# Covering a Greasy Helical Surface with Charged Edges

The target is an MpsC family protein from Janibacter, described as a Na-translocating system protein. The site considered here is built mostly from helices. Leucine, isoleucine, alanine and aromatic side chains give it a broad nonpolar surface, while acidic residues and an arginine lie among and around them. A binder must bury grease against grease without leaving a charge stranded or facing its like. The starting binder is a small protein with two main helices joined by a loop. Nothing described here was ever made or assayed: the structures and the effects on binding are all computer predictions.

Target sequence: MTTKGAGRPRVAPSPPSPRTIGEWKQEILRVYNAVNQEITGAGVSRQRVQISDDHIVVVAEHHRVPTLATIARFDAVLGRWADAAVLDAAKARLAEVLTDLGVDVVSVLKDYDPVAELTATVVVLRTPLVCSDDTTG

Starting binder sequence: SLSMEEKIKKIKVLLSRIELNAKLIEQVLKHAERRKNPKRKKQYLSFAKEFVKQIEKDIKKIKKIIS

In silico complex, binder last:
Amino acid sequence: MTTKGAGRPRVAPSPPSPRTIGEWKQEILRVYNAVNQEITGAGVSRQRVQISDDHIVVVAEHHRVPTLATIARFDAVLGRWADAAVLDAAKARLAEVLTDLGVDVVSVLKDYDPVAELTATVVVLRTPLVCSDDTTG
Amino acid sequence: SLSMEEKIKKIKVLLSRIELNAKLIEQVLKHAERRKNPKRKKQYLSFAKEFVKQIEKDIKKIKKIIS
Repeated sequence: MTTKGAGRPRVAPSPPSPRTIGEWKQEILRVYNAVNQEITGAGVSRQRVQISDDHIVVVAEHHRVPTLATIARFDAVLGRWADAAVLDAAKARLAEVLTDLGVDVVSVLKDYDPVAELTATVVVLRTPLVCSDDTTG
Repeated sequence: SLSMEEKIKKIKVLLSRIELNAKLIEQVLKHAERRKNPKRKKQYLSFAKEFVKQIEKDIKKIKKIIS
């Protein structure tokens, strides 16, 4: 192409993409688990990651932190406030860590179901992840 | 040994946890102020003590990183 285009090439292939889809999933799982453990103080069961062009979904099992469960039984309003504060801190940390990995984060949406002990996180992307194994656009 | 940048990142995480626990203490105390029953007030203080313990652990970790 350089011999055919005297001017600037229209688009050069990117230098090596840092990650395959599988490597992205592994990195996202790693940072997700680290953020939850550091912020909530509680272990997270297996989480699953689904990557699309404009979002990442993580679903995981998460035991209710014993102190928060006790608070909620004692004072439901305080319990809900405490859950929200923990979610807000986790969302903020996750956005920061993902941005450091090169993810173009628009927003992190996160919720927790204490009955099912499930958490769901949606990371909304401005631009798709750059993947070395040919992303499905 | 950790680089200076890794130390700064770890301290920032610990500060975020301290901020969270401090907000939880504040809310627990606000709820305690609205109660007249001494047993209920005592329970709120017990919750606050647990959050203080978390802050102590995080401060301890910060001290280790700085030293």

## The nonpolar faces of the two helices

The first candidate carried alanine in place of Lys9, asparagine in place of Leu20, asparagine in place of Gln43 and aspartate in place of Glu50. Its computed binding went far down, so the baseline stayed as it was. In the baseline, binder Leu20 lay against target Ala85, Val86 and Ala89, and Gln43 against target Phe74. The model could not place the new candidate with confidence. Polar asparagine is probably a poor partner for the alanine and valine surface, though four swaps share the result.

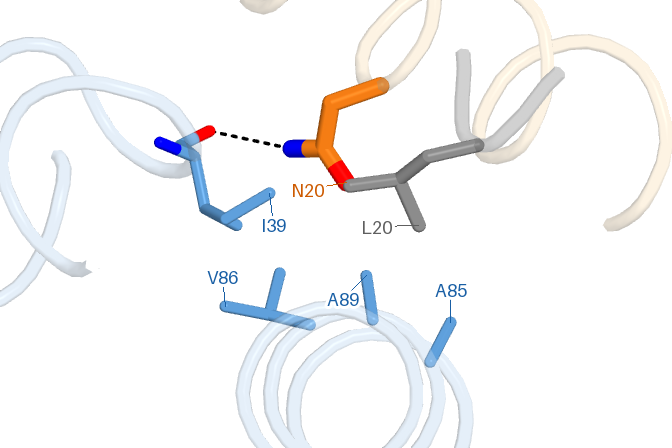
Asparagine in place of binder Leu20, near target Ile39, Ala85, Val86 and Ala89; the old side chain is gray, the new one orange and the target blue. Dashes in these pictures mark polar contacts in a single prediction; the description keeps to bonds found in a majority of the models.

The next candidate had glutamate in place of Leu24 and tyrosine in place of Phe47. It ranked far worse than the unchanged baseline. Leu24 had covered target Trp81 and Ala82; on the second helix, Phe47 had covered Thr70, Ile71 and Phe74. No reliable pose emerged for the pair. A negative charge in place of leucine likely costs more than this nonpolar patch can repay, but the effect of the tyrosine cannot be separated from it.

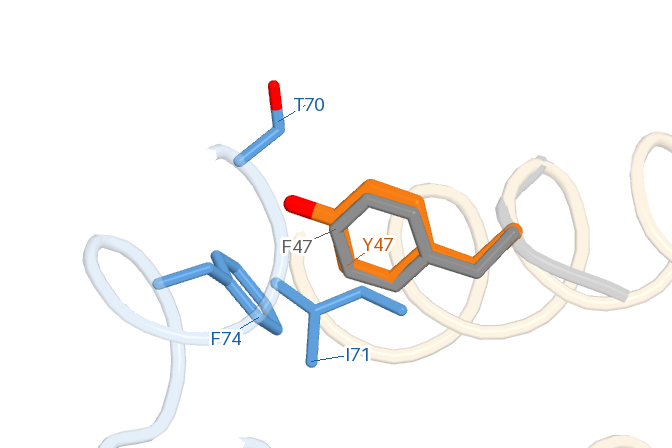
Tyrosine in place of binder Phe47, laid onto the earlier design's pose, with target Thr70, Ile71 and Phe74.

Valine in place of Leu20, leucine in place of Lys23, tryptophan in place of Gln27 and glutamate in place of Gln43 made up the following candidate. Predicted affinity was far lower, and the baseline was kept. Lys23 had only grazed target Trp81, whereas Gln27 rested against it. The interface was no longer predicted with confidence. Valine is still nonpolar but smaller than leucine, so it may fill the space beside Ala85, Val86 and Ala89 less well; the other three swaps could matter as much.

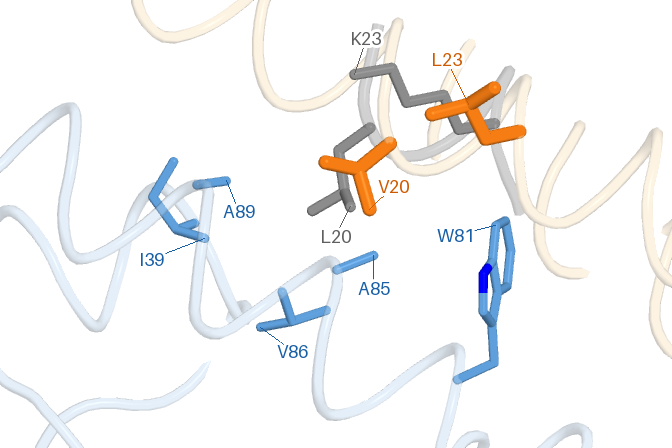
Valine in place of binder Leu20 and leucine in place of Lys23, with target Ile39, Trp81, Ala85, Val86 and Ala89.

## The charged and polar edges

A candidate with arginine in place of both Lys23 and Glu50 ranked level with the baseline, which was not replaced. Arg23 reached target Ala85 and formed a salt bridge with Asp88, while Arg50 only skimmed Thr67 and Thr70. At the same time, Leu24 lost its contact with Trp81. The new charge pairing may have been offset by that loss.

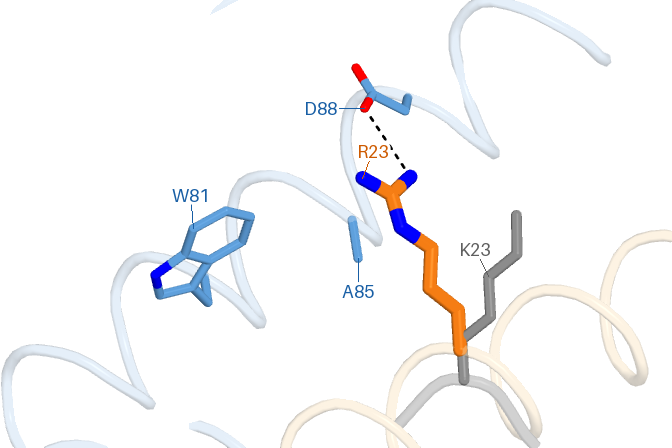
Arginine in place of binder Lys23, with target Trp81, Ala85 and Asp88.

Next came glutamate in place of Arg17, tryptophan in place of Arg40, valine in place of Phe47 and tryptophan in place of Phe51. This candidate ranked worse, and the baseline held. Arg17 had hydrogen-bonded to the backbone of target Glu38 and lain against Glu38 and Ile39. Phe51 had covered Thr67 and Ile71. The model gave no trustworthy placement for the new side chains. Glutamate near Glu38 would set like charges close together, a plausible contributor among four.

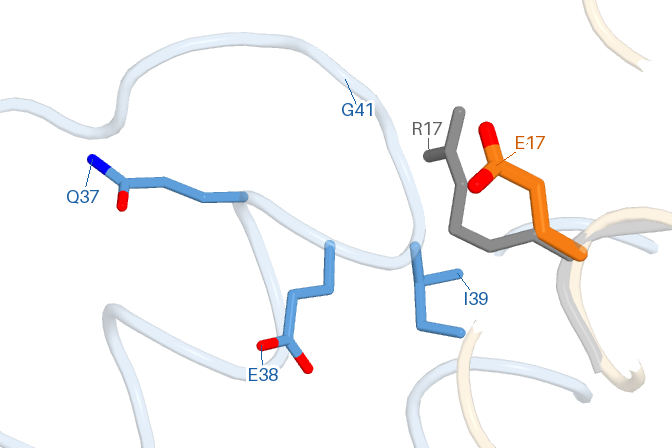
Glutamate in place of binder Arg17, laid onto the earlier design's pose, with target Gln37, Glu38, Ile39 and Gly41.

The following candidate paired methionine in place of Ser16 with aspartate in place of Arg40. It ranked better and became the new baseline. Ser16 had made no steady contact; Met16 covered target Ile39 and Arg93. Asp40 kept the contact with Phe74 that Arg40 had made. Gln27 also gained Leu78, while Arg17 lost its packing on Ile39. The long nonpolar methionine probably helped by covering Ile39, although the pair was not tested apart.

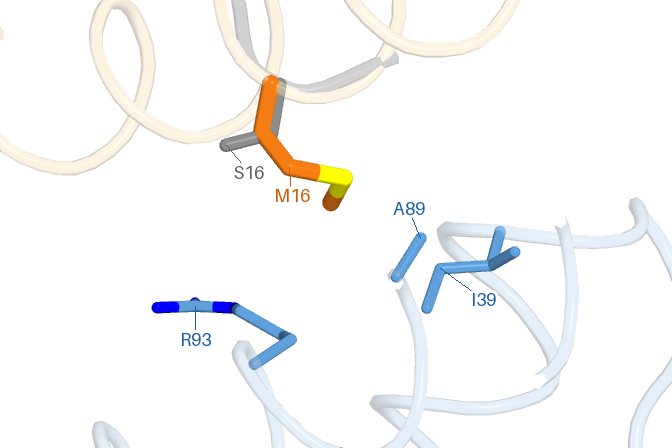
Methionine in place of binder Ser16, with target Ile39, Ala89 and Arg93.

From this baseline, one candidate took asparagine in place of Gln27 and tryptophan in place of Arg35, in the loop. Computed binding went far down, and the swaps were not carried forward. Asn27 still touched Trp81 but lost Leu78, perhaps because it is shorter than glutamine. Trp35 brushed target Asp75 as lightly as Arg35 had. These modest contact changes do not fully account for so large a drop.

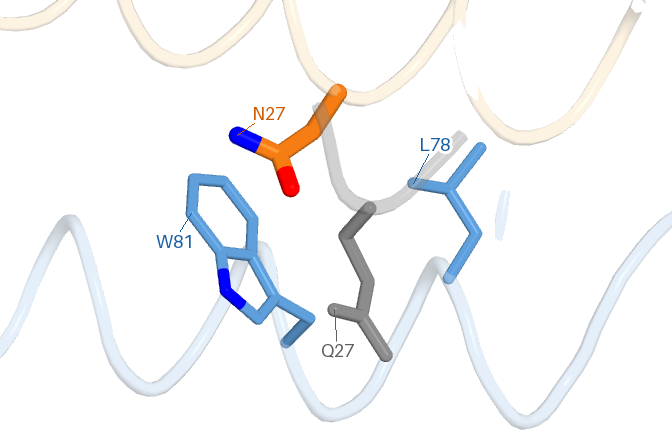
Asparagine in place of binder Gln27, with target Leu78 and Trp81.

## Along the first helix and across to Tyr44

Phenylalanine in place of Val13, isoleucine in place of Leu24, isoleucine in place of Val28 and glycine in place of Tyr44 were then combined. The candidate ranked far worse, leaving the baseline unchanged. Val13 had sat against Glu38, and Val28 against Leu78. Tyr44 had packed on Phe74 and Leu78 and hydrogen-bonded to Asp75. The pose could not be predicted reliably. Glycine has no side chain to replace any of Tyr44's contacts, a likely part of the loss, but the other swaps remain entangled with it.

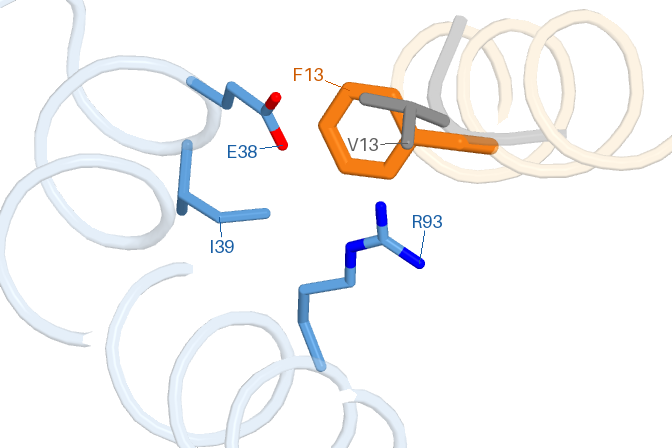
Phenylalanine in place of binder Val13, with target Glu38, Ile39 and Arg93.

Another candidate brought lysine in place of Gln27, valine in place of His31, aspartate in place of Glu50 and glutamate in place of Gln54. Predicted affinity was higher, and all four swaps entered the baseline. Lys27 kept glutamine's contacts with Leu78 and Trp81. Val31 gave up histidine's hydrogen bond to Asp75 and only grazed Asp75 and Leu78. Asp50 lightly touched Thr67, and Glu54 met nothing on the target. Arg17 gained a hydrogen bond to the backbone of Ile39, which may have helped, but the contacts do not settle which swap mattered.

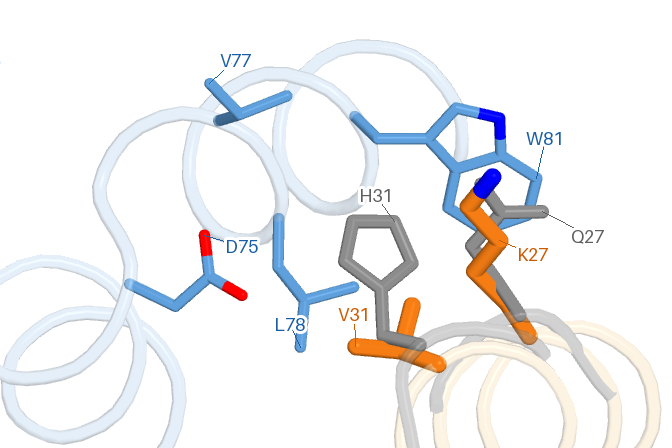
Lysine in place of binder Gln27 and valine in place of His31, with target Asp75, Val77, Leu78 and Trp81.

Then glutamate replaced Arg17, alanine replaced Leu20 and proline replaced Lys27. This candidate ranked far worse, and the baseline remained. Arg17's hydrogen bonds to the backbone of Glu38 and Ile39, Leu20's cover over Ala85, Val86 and Ala89, and Lys27's contacts with Leu78 and Trp81 all gave way to an uncertain pose. Proline tends to disrupt helices, so it may have disturbed the whole first helix; its share cannot be measured here.

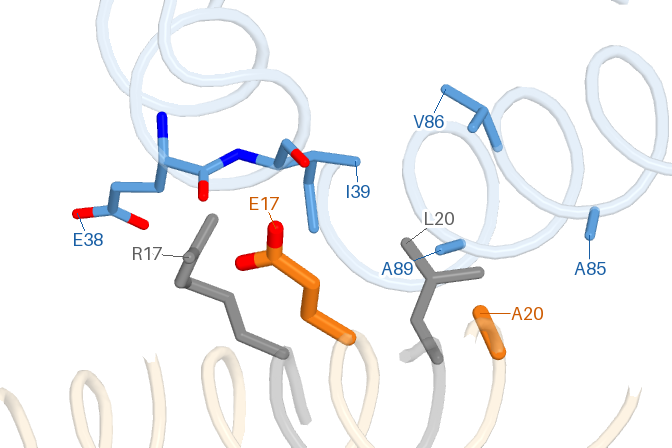
Alanine in place of binder Leu20 and glutamate in place of Arg17, with target Glu38, Ile39, Ala85, Val86 and Ala89.

Serine in place of Ala22 and glutamate in place of Lys42 gave a candidate that ranked about even with the baseline, so neither was adopted. Neither position touched the target before or after, which fits the small effect. Phe51 gained a contact with Leu68, without a visible benefit to the ranking.

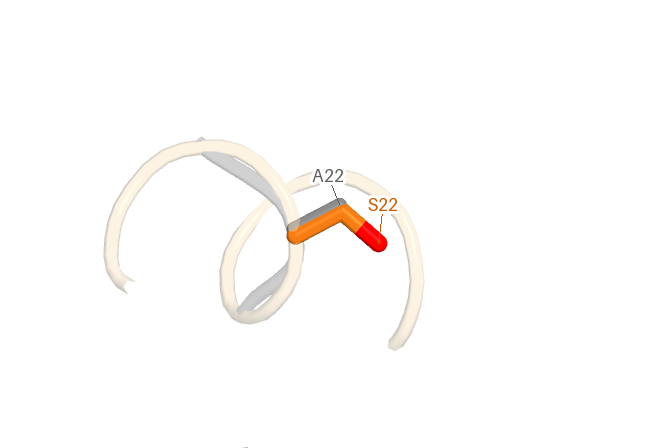
Serine in place of binder Ala22, where no target residue is close enough to be drawn.

## The loop and the Phe47 contact

The next candidate held arginine in place of Lys23, leucine in place of Arg35 and histidine in place of Phe47. It was expected to reduce affinity severely, and the baseline stood. Arg35 had formed a salt bridge with Asp75, which leucine cannot make. Phe47 had again covered Thr70, Ile71 and Phe74. With the swaps, the placement became unreliable. Histidine keeps a ring but is more polar than phenylalanine, a probable handicap here, though not one isolated from the lost salt bridge.

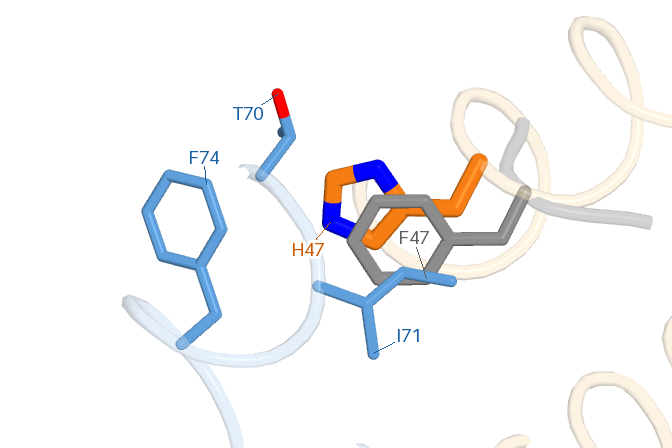
Histidine in place of binder Phe47, with target Thr70, Ile71 and Phe74.

Tyrosine in place of Val13, glutamate in place of Lys27 and methionine in place of Phe47 followed. Computed binding dropped far below the baseline, which was retained. The model lost confidence in the contacts at all three positions. Methionine is nonpolar but lacks phenylalanine's aromatic ring, which may matter beside Phe74. The other two swaps leave that inference unproven.

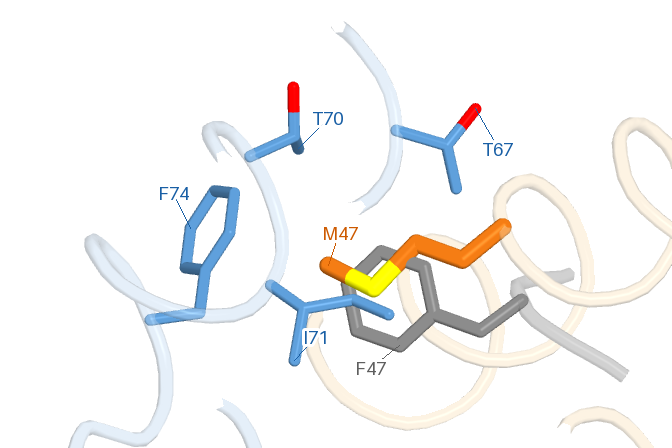
Methionine in place of binder Phe47, with target Thr67, Thr70, Ile71 and Phe74.

A candidate with histidine in place of Asn21 and serine in place of Asn37 ranked about the same, and the baseline did not change. Both positions lacked steady target contacts before and after, consistent with little effect on predicted binding.

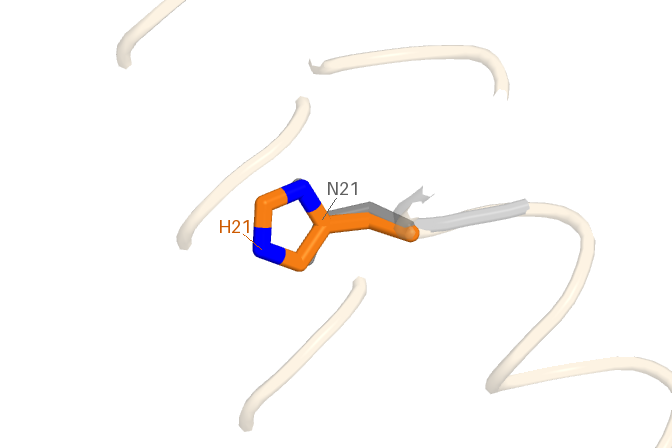
Histidine in place of binder Asn21, where no target residue is close enough to be drawn.

## Around positions 28 and 20

Serine in place of Ala22, lysine in place of Glu26 and isoleucine in place of Val28 came together next. The candidate ranked better and became the baseline. Ser22 and Lys26 made no steady contact, while Ile28 kept valine's contact with Leu78. Isoleucine's slightly larger nonpolar side chain might help there, but the contacts do not explain the gain.

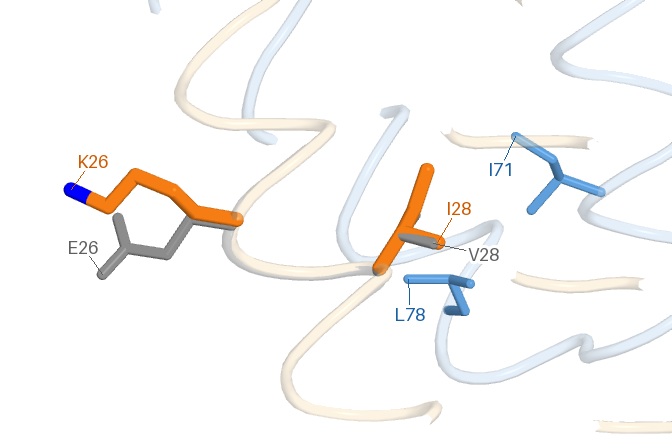
Isoleucine in place of binder Val28 and lysine in place of Glu26, with target Ile71 and Leu78.

The last candidate set arginine in place of Leu20 and serine in place of Asp50. It ranked far worse, so the baseline stayed. Arg20 hydrogen-bonded to the backbone of Ile39 and touched Ile39 and Val86, but Leu20's contacts with Ala85 and Ala89 were gone. Ser50 only skimmed Thr67, where Asp50 had packed. Val13 gained Arg93 and Leu24 gained Ala85, while Lys23 lost Trp81. Placing a charge on this nonpolar patch probably outweighed the new contacts, with Ser50 a possible accomplice.

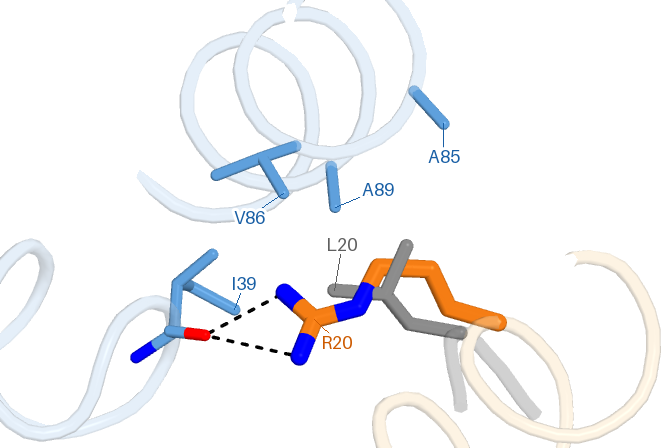
Arginine in place of binder Leu20, with target Ile39, Ala85, Val86 and Ala89.

## The assembled interface

The best design was therefore the baseline that entered that last comparison. It ranked far better than the starting binder, and its interface was predicted with confidence.

Final binder sequence: SLSMEEKIKKIKVLLMRIELNSKLIKKILKVAERRKNPKDKKQYLSFAKDFVKEIEKDIKKIKKIIS

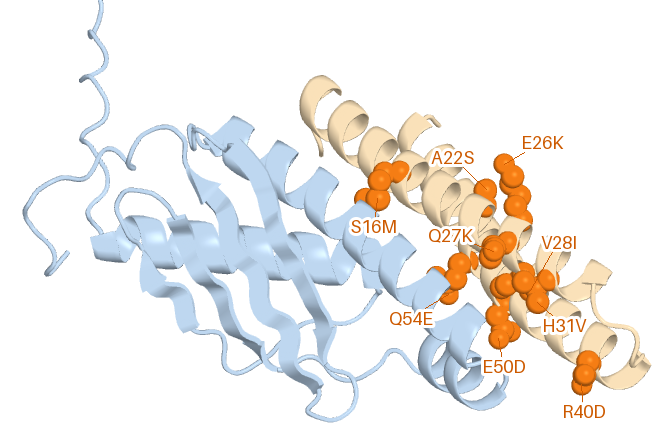
The whole final complex, with the target pale blue, the binder pale orange and the side chains that differ from the start shown as orange spheres.

## What this surface asks of a binder

The predictions favor a continuous nonpolar core. Leu20 serves Ala85, Val86 and Ala89; asparagine, valine, alanine and arginine there all appeared in much weaker candidates. Phe47 serves Thr70, Ile71 and Phe74, and tyrosine, valine, histidine and methionine all accompanied losses. Every one of those tests included other swaps, so the pattern is suggestive rather than proven. Leu24 on Trp81 and Ala82, and Phe51 on Thr67 and Ile71, also look worth keeping nonpolar. Methionine at 16 and isoleucine at 28 suit the same surface.

Around that core, the predictions favor matched polarity. Arg17 can hydrogen-bond to the backbone near Glu38, Arg35 can pair with Asp75, and Tyr44 combines ring packing with a hydrogen bond to Asp75. Lysine at 27 fits beside Trp81, whereas asparagine, tryptophan, proline and glutamate there came with large losses. Aspartate is accepted at 40, so not every contact near Phe74 must be greasy.

What to avoid, as far as these combined tests can show, is charge or undersized side chains at 20, loss of the phenylalanine at 47, an acid at 17, and proline within the first helix. Positions away from the target, such as 21 and 22, appear more forgiving.